Review of a nanobody against a Bro-N domain-containing protein

The starting design is a nanobody whose three CDR loops rest on a Bro-N domain-containing protein from Pseudomonadota, with CDR1 and CDR2 mainly against helices and CDR3 reaching across to the neighbouring loop and strands. All structures and binding effects here are predictions, and none has been measured.

Target: MATDLIPFSFDSLAVRTFADDAGEPWFCAKDVCDVLGYVNDSDAIKKHCRTKGVAKRDSPTSSGVQALSFINEGNLYRLIIKSRKPEAERFESWVCDESG

Starting design: EVQLVESGGGLVQAGGSLRLSCAASGSTFRTYYMRWYRQAPGKQRELVASIFIGGFTYYVDSVKGRFTISRDNAENTLYLQMNSLKPEDTAVYYCWDLVYDGTLRYYWGQGTQVTVSS

Structure prediction before any mutation:
């Protein structure tokens, strides 16, 4: 049988997430952008997200506690839909290129 | 935790058709965005098609008009209908799912082999 199966050691990135008082999820914008292939999360938020669906939350990081940007479900959808645009298409095309 | 299981791959002659399935199972979860990828021998994994929960779809140019991505919302199952298959479509096909189950993360399936002979 073939032994060239993709190893389970491929990274499966988890997006930092919290639930607000209403139980609705909020997602770390930087982590979402890393998953979707946006280069700069601040630019993606400014360009594609609605302000009411962005929140800053003090979060532990390797550099201590920092205010990270989180987006709600609506803004997650906006980023997913827009990731089909040139920046996301260029990133996916680069990954799929046959570089010999 | 979510598991993705692909099926429907196999050997087919050029010009033929296959339908791939990807069943997502697990405890309570929400799916936001699903994709099919493929990896041919000696090549990097490439995007083939994607579908958003709202039903919007995207296809790479090499498969437009030949492949159709769809999702059965009730069954949490992703499909890829592949028509007019070419030898260049030979690859292991993987499904990919962006899921919330208390944490947002993506999952890969284990892949299903598609081989198109001339």
């Amino acid at each position: 049988m073939a032994t060239d199966l993709i190893p389970f050691s491929f990274d499966s990135l988890a997006v930092r997430t919290f639930a607000d008082d209403a139980g609705e999820p909020w997602f770390c914008a930087k982590d979402v952008c890393d998953v979707l292939g946006y280069v700069n999360d601040s630019d993606a938020i400014k360009k594609h997200c609605r302000t009411k669906g962005v929140a800053k939350r003090d979060s532990p990081t390797s550099s201590g506690v920092q205010a990270l940007s989180f987006i709600n479900e609506g803004n997650l959808y906006r980023l997913i839909i827009k990731s089909r645009k040139p920046e996301a298409e260029r990133f996916e095309s680069w990954v799929c290129d046959e570089s010999g | 935790e979510v598991q993705l299981v692909e099926s429907g791959g196999g050997l087919v002659q050029a010009g033929g058709s296959l339908r791939l399935s990807c069943a997502a199972s697990g405890s309570t979860f929400r799916t936001y965005y699903m994709r099919w990828y493929r990896q041919a021998p000696g090549k990097q994994r490439e995007l083939v098609a994607s579908i958003f929960i709202g039903g919007f779809t995207y296809y790479v140019d090499s498969v437009k008009g030949r492949f159709t991505i769809s999702r059965d919302n009730a069954e949490n199952t992703l499909y890829l209908q592949m028509n007019s298959l070419k030898p260049e479509d030979t690859a292991v096909y993987y499904c990919w799912d962006l899921v919330y189950d208390g944490t947002l993360r993506y999952y890969w399936g284990q892949g299903t082999q598609v081989t198109v002979s001339s």

Numbering runs sequentially along each chain and follows no antibody scheme. In CDR1, Arg30 and Tyr32 both engage target Glu73. In CDR2, Phe52 and Ile53 lie against the helix carrying target Tyr77 and Ile80. In CDR3, Leu104 makes a backbone hydrogen bond with target Val15. Each step modifies the working design, the best so far, and is judged against it.

Step 1 puts leucine in place of Tyr32 and proline in place of Tyr106. Tyr32 hydrogen-bonds to target Glu73 and contacts Phe27, Leu76 and Tyr77; Tyr106, in CDR3, has a backbone hydrogen bond to target Ser12 and contacts Leu13 and Val35. Predicted affinity shows a decline from the working design. The variant cannot be placed reliably. Leucine lacks the hydroxyl and proline the backbone NH, so either could cost a hydrogen bond.

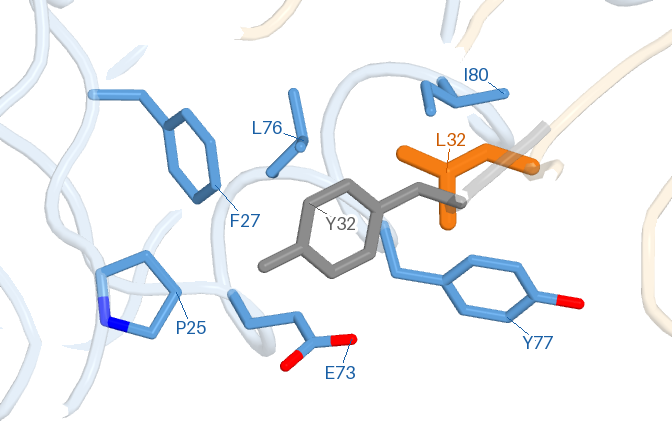
Leucine in place of Tyr32 near target Phe27, Glu73 and Tyr77, with the old side chain gray, the new one orange and target residues blue. Throughout, dashed lines are the polar contacts of just the one model drawn; the text follows the consensus of the predictions, so the two can differ.

Step 2 puts lysine in place of Arg30, which forms a salt bridge with target Glu73, and aspartate in place of CDR2's Phe56, which grazes target Arg84. With these substitutions, predicted affinity rises. The binder repositions, Lys30 keeps the salt bridge and adds a hydrogen bond to target Tyr77, and Asp56 brushes target Ile81. The added bond may help, though neither substitution is tested alone. Both carry forward.

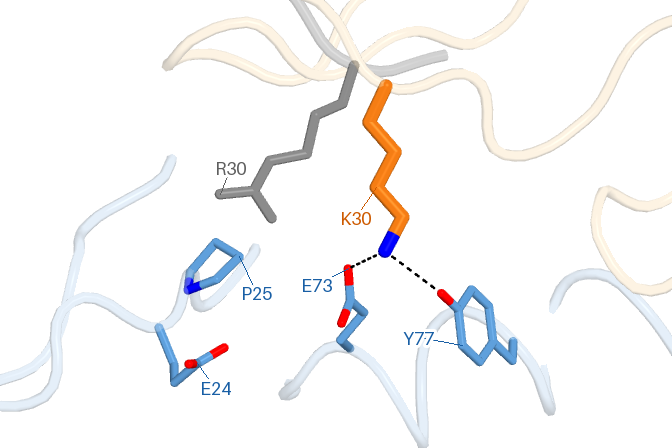
Lysine in place of Arg30, beside target Glu73 and Tyr77.

Step 3 puts arginine in place of CDR1's Tyr33, which contacts target Leu36 and Ile80, and valine in place of CDR3's Tyr107, which just reaches target Asp11. This form is predicted to perform far worse than the working design. No dependable complex emerges. A charge against two aliphatic side chains is a plausible cause, but valine may contribute.

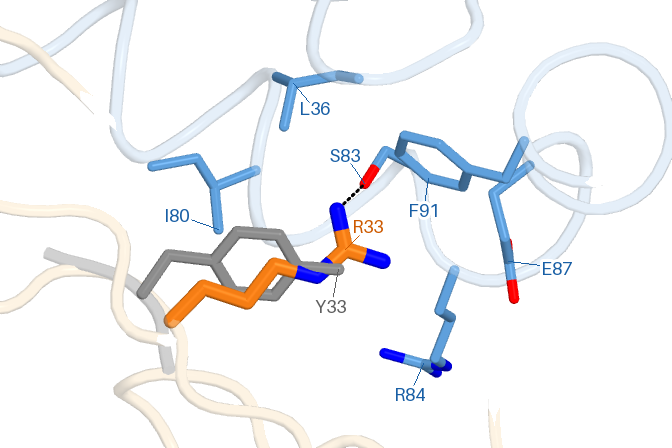
Arginine in place of Tyr33, near target Leu36, Ile80 and Arg84.

Step 4 puts leucine alone in place of Tyr33, the residue against target Leu36 and Ile80. The prediction is a decline in affinity. Leu33 only skims those residues, the binder moves, and its Phe52 loses contact with target Tyr77. The smaller side chain probably leaves this patch underfilled in the present setting.

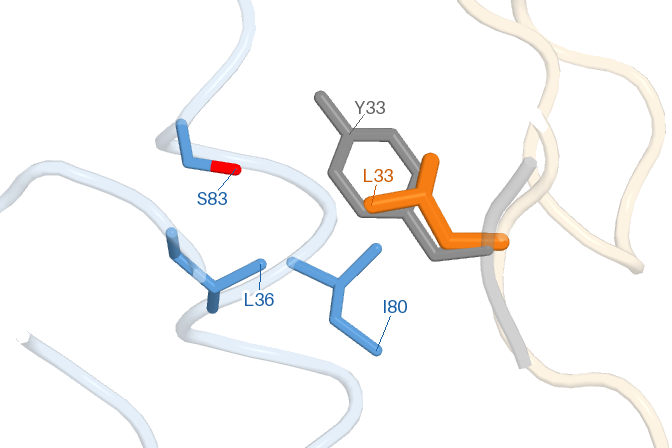
Leucine in place of Tyr33, near target Leu36, Ile80 and Ser83.

Step 5 puts glutamine in place of CDR3's Leu98, which lightly touches target Val35 and Ile80. With this substitution, modelled affinity falls steeply. The binding mode becomes uncertain. Despite leucine's marginal contacts, the site seems ill suited to a polar amide.

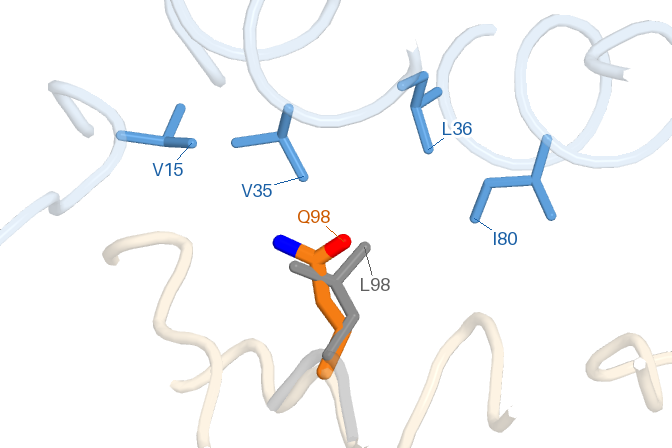
Glutamine in place of Leu98, overlaid on the earlier pose near target Val35 and Ile80.

Step 6 puts arginine in place of Leu104, which bonds to the backbone of target Val15 and nestles against Val15, Phe27 and Leu76. Against the target, this form is expected to perform far worse. It finds no convincing placement, probably because a long, charged side chain cannot occupy that hydrophobic pocket.

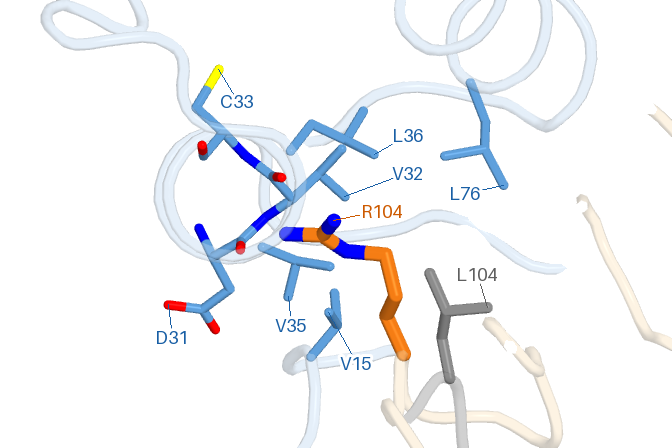
Arginine in place of Leu104, overlaid on the earlier pose near target Val15, Val32 and Leu76.

Step 7 puts arginine in place of Lys30, the partner of target Glu73 and Tyr77, and leucine in place of Tyr106, now against target Leu13 and Val35. Computed affinity shows a decline. Leu106 keeps both contacts and adds a backbone hydrogen bond to target Leu13, while Arg30 retains only the salt bridge. As the binder resettles, its Phe52 also leaves target Tyr77. The losses at that tyrosine may outweigh the new bond.

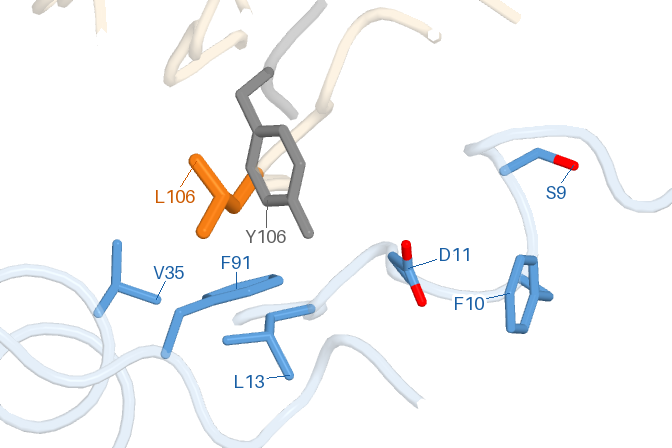
Leucine in place of Tyr106, near target Phe10, Leu13 and Val35.

Step 8 puts phenylalanine in place of CDR3's Trp96, which rests on target Val35. The substitution makes predicted affinity fall sharply. No reliable arrangement results. The larger indole may be needed to cover the valine or support the loop; the contact alone does not explain so large a loss.

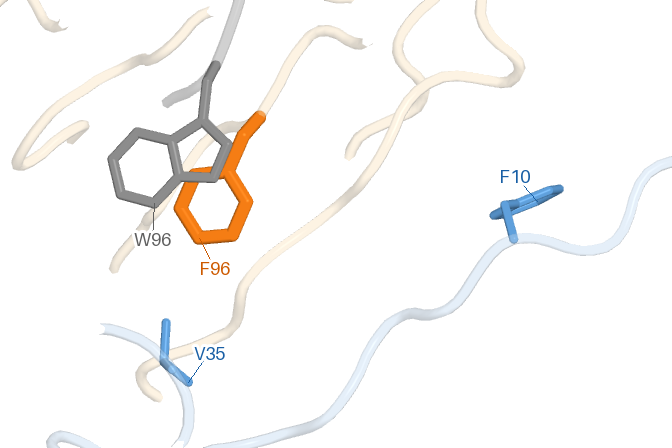
Phenylalanine in place of Trp96, near target Phe10 and Val35.

Step 9 puts tyrosine in place of both binder Arg35, which grazes target Leu36 and Ser83, and Leu104, in the pocket of target Val15, Phe27 and Leu76. This form performs far worse in prediction. Its placement is unresolved. Tyrosine may be too bulky for the pocket, although the substitution at binder position 35 could also be responsible.

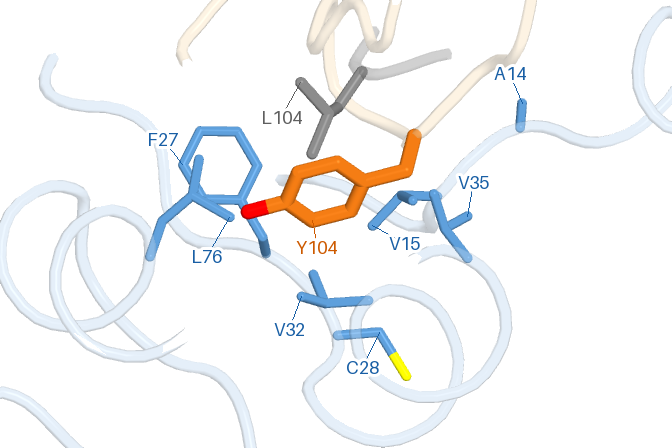
Tyrosine in place of Leu104, overlaid on the earlier pose near target Val15, Phe27 and Leu76.

Step 10 puts glutamine in place of Leu104, in that same pocket, and valine in place of Tyr106, against target Leu13 and Val35. The forecast is a large decline in affinity. The chains adopt no trustworthy complex. Glutamine would bury a polar group and valine would cover less surface, and their effects cannot be separated.

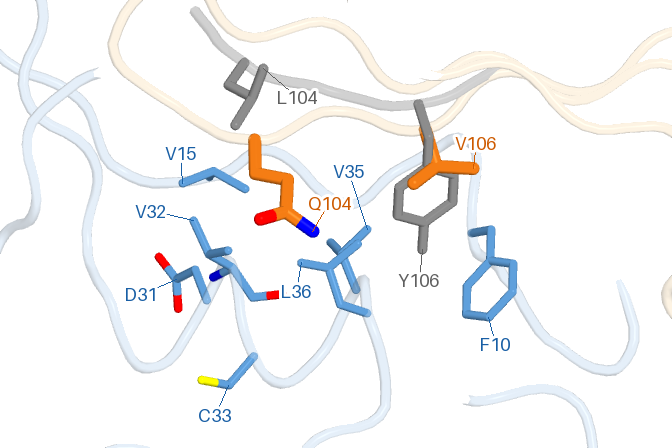
Glutamine in place of Leu104 and valine in place of Tyr106, overlaid on the earlier pose near target Phe10, Val15 and Val35.

Step 11 puts proline in place of Ile53, by now only brushing target Tyr77. With this substitution, predicted affinity rises. Pro53 sits against target Tyr77 and Ile80, and as the binder adjusts, its Phe52 trades target Tyr77 for Arg84. The compact ring probably fits the helix surface better and may stiffen CDR2. Pro53 joins the working design.

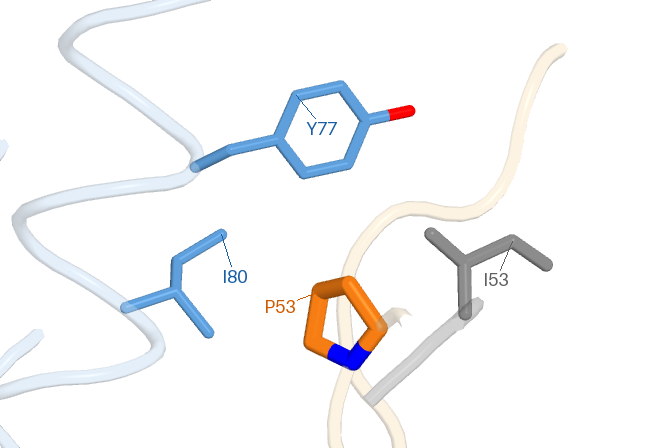
Proline in place of Ile53, beside target Tyr77 and Ile80.

Step 12 puts asparagine in place of Lys30, which bonds to target Glu73 and Tyr77, and valine in place of CDR3's Tyr100, which lies on target Pro25 and Phe27. This form is modelled as performing far worse. It cannot be positioned with confidence. Losing either the positive charge or the aromatic ring could account for that.

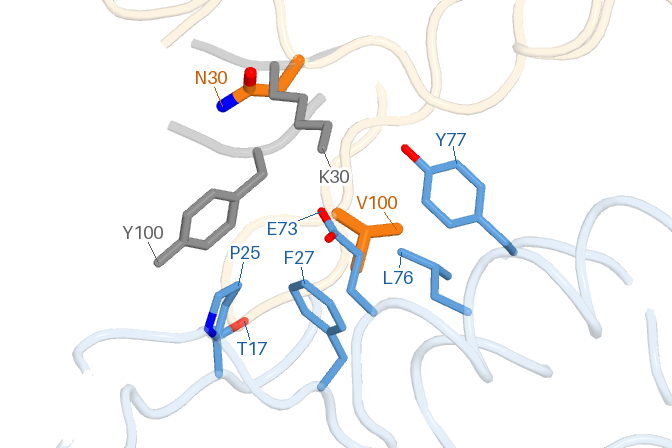
Valine in place of Tyr100 and asparagine in place of Lys30, overlaid on the earlier pose near target Pro25, Phe27 and Glu73.

Step 13 puts arginine in place of Lys30 and tryptophan in place of Tyr100, again facing target Glu73 and Tyr77, and Pro25 and Phe27, respectively. Predicted affinity shows a large decline. Trp100 keeps tyrosine's contacts and binder Thr103 gains one with target Ala14, while Arg30 holds the salt bridge without the hydrogen bond to target Tyr77. These modest differences do not explain the size of the drop.

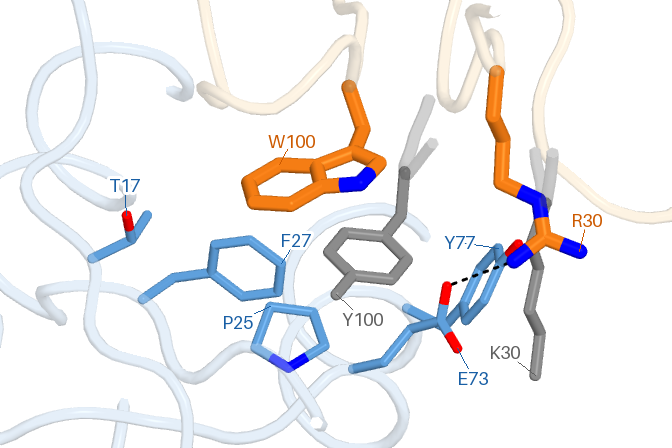
Tryptophan in place of Tyr100 and arginine in place of Lys30, near target Pro25, Phe27, Glu73 and Tyr77.

Step 14 puts tryptophan in place of Tyr32, which hydrogen-bonds to target Glu73 and contacts Leu76 and Tyr77, and serine in place of Tyr100, over target Pro25 and Phe27. With this pair, expected affinity falls heavily. No credible binding mode appears. Tryptophan may crowd its site and lacks the hydroxyl, while serine is probably too small to cover the other.

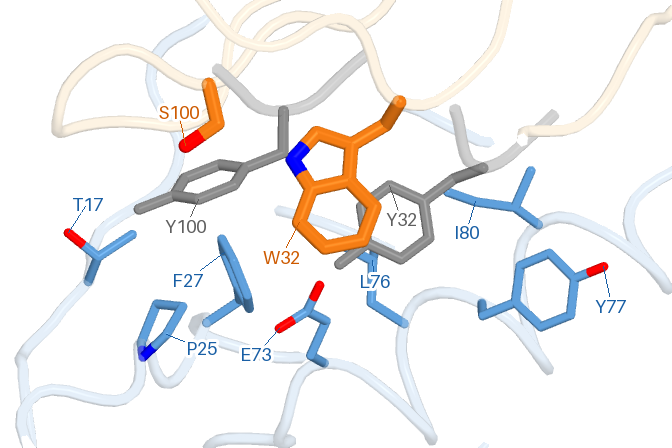
Tryptophan in place of Tyr32 and serine in place of Tyr100, near target Pro25, Phe27, Glu73 and Tyr77.

Step 15 puts lysine in place of Pro53, which lies against target Tyr77 and Ile80. This form is predicted to perform far worse. Lys53 keeps only the tyrosine contact, and the binder is displaced: its Lys30 loses the bond to target Tyr77 and its Tyr33 leaves target Leu36, though its Thr103 gains target Ala14. A long, flexible, charged residue seems to unsettle the neighbouring contacts.

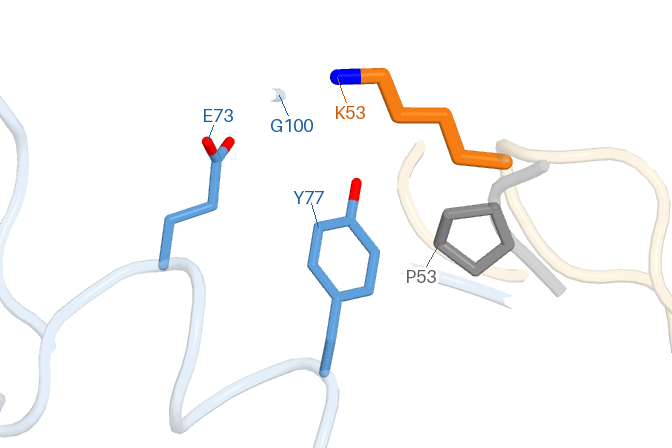
Lysine in place of Pro53 near target Glu73 and Tyr77, with the earlier binder overlaid on the new pose.

Step 16 puts tyrosine in place of Phe52, which contacts target Ile80 and Arg84. Computed affinity shows no real departure from the working design. Tyr52 makes the same contacts, suggesting that the hydroxyl is tolerated but adds little. Phe52 stays.

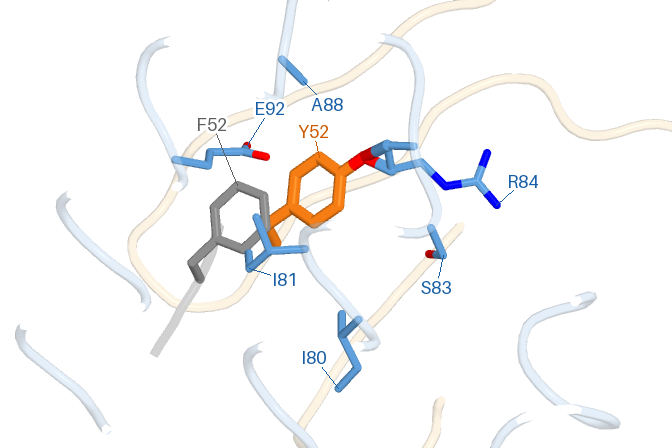
Tyrosine in place of Phe52, near target Ile80, Ser83 and Arg84.

Step 17 puts leucine in place of Tyr33, against target Leu36 and Ile80, and phenylalanine in place of Leu98, which skims target Val35 and Ile80. With these substitutions, predicted affinity rises. Phe98 makes full contact with target Val15, Val35 and Ile80, while Leu33 keeps Ile80. Since Leu33 alone was unfavorable on an earlier design, the gain plausibly comes from the ring filling this hydrophobic patch, perhaps using room that leucine frees. Phe98 is not tested alone, and both carry forward.

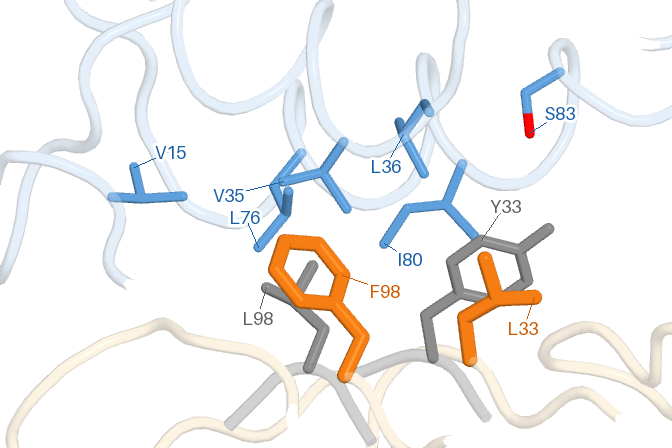
Phenylalanine in place of Leu98 and leucine in place of Tyr33, near target Val15, Val35, Leu36 and Ile80.

Step 18 puts tryptophan in place of CDR3's Thr103, which contacts target Ala14, and phenylalanine in place of Leu104, against target Val15, Phe27 and Leu76. This form is expected to perform far worse. Its position on the target is indeterminate. The pocket may be too tight even for a nonpolar ring, though the bulky tryptophan could equally interfere.

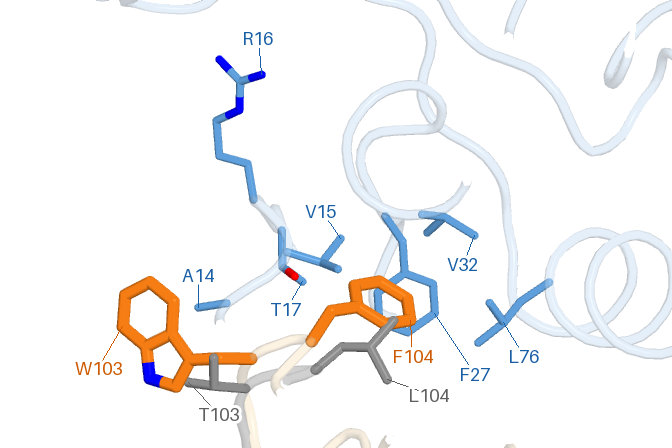
Phenylalanine in place of Leu104 and tryptophan in place of Thr103, overlaid on the earlier pose near target Ala14, Val15 and Phe27.

The best design overall is that of step 17, carrying Lys30, Leu33, Pro53, Asp56 and Phe98. It is predicted to bind far better than the start, with moderate confidence in the modelled interface, where Asp56 now forms a salt bridge with target Arg84.

Final design: EVQLVESGGGLVQAGGSLRLSCAASGSTFKTYLMRWYRQAPGKQRELVASIFPGGDTYYVDSVKGRFTISRDNAENTLYLQMNSLKPEDTAVYYCWDFVYDGTLRYYWGQGTQVTVSS

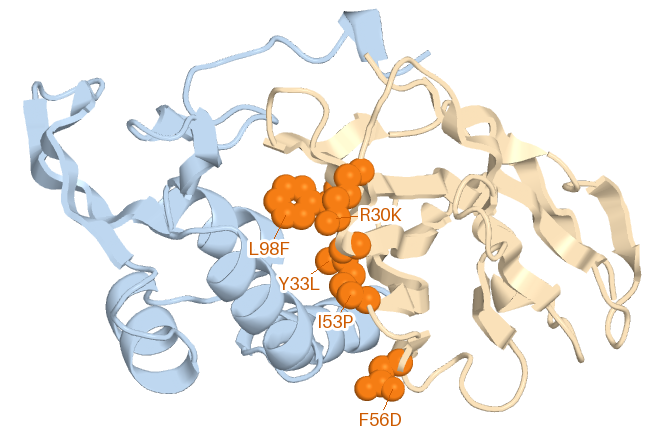
The final complex, with the target pale blue, the binder pale orange and side chains that differ from the start as orange spheres.

For this target, the predictions favor close hydrophobic coverage flanked by complementary charges. In CDR3, they favor leucine at 104, with its backbone paired to target Val15, tryptophan at 96 on target Val35, and phenylalanine at 98 spanning target Val15, Val35 and Ile80, accompanied by CDR1's leucine at 33. Along the target's Tyr77 and Ile80 helix, they favor compact proline at binder position 53 and either phenylalanine or tyrosine at 52. Lysine at 30 facing target Glu73, aspartate at 56 facing target Arg84, and the binder's tyrosines at 32, 100 and 106 complete the interface, although evidence for these comes only from paired substitutions.

The predictions disfavor long, charged side chains at binder positions 53 and 104, a polar amide at 98, a smaller ring at 96, and leucine at 33 by itself. Every variant replacing Leu104 is predicted to fare far worse, so that residue is the clearest one to keep.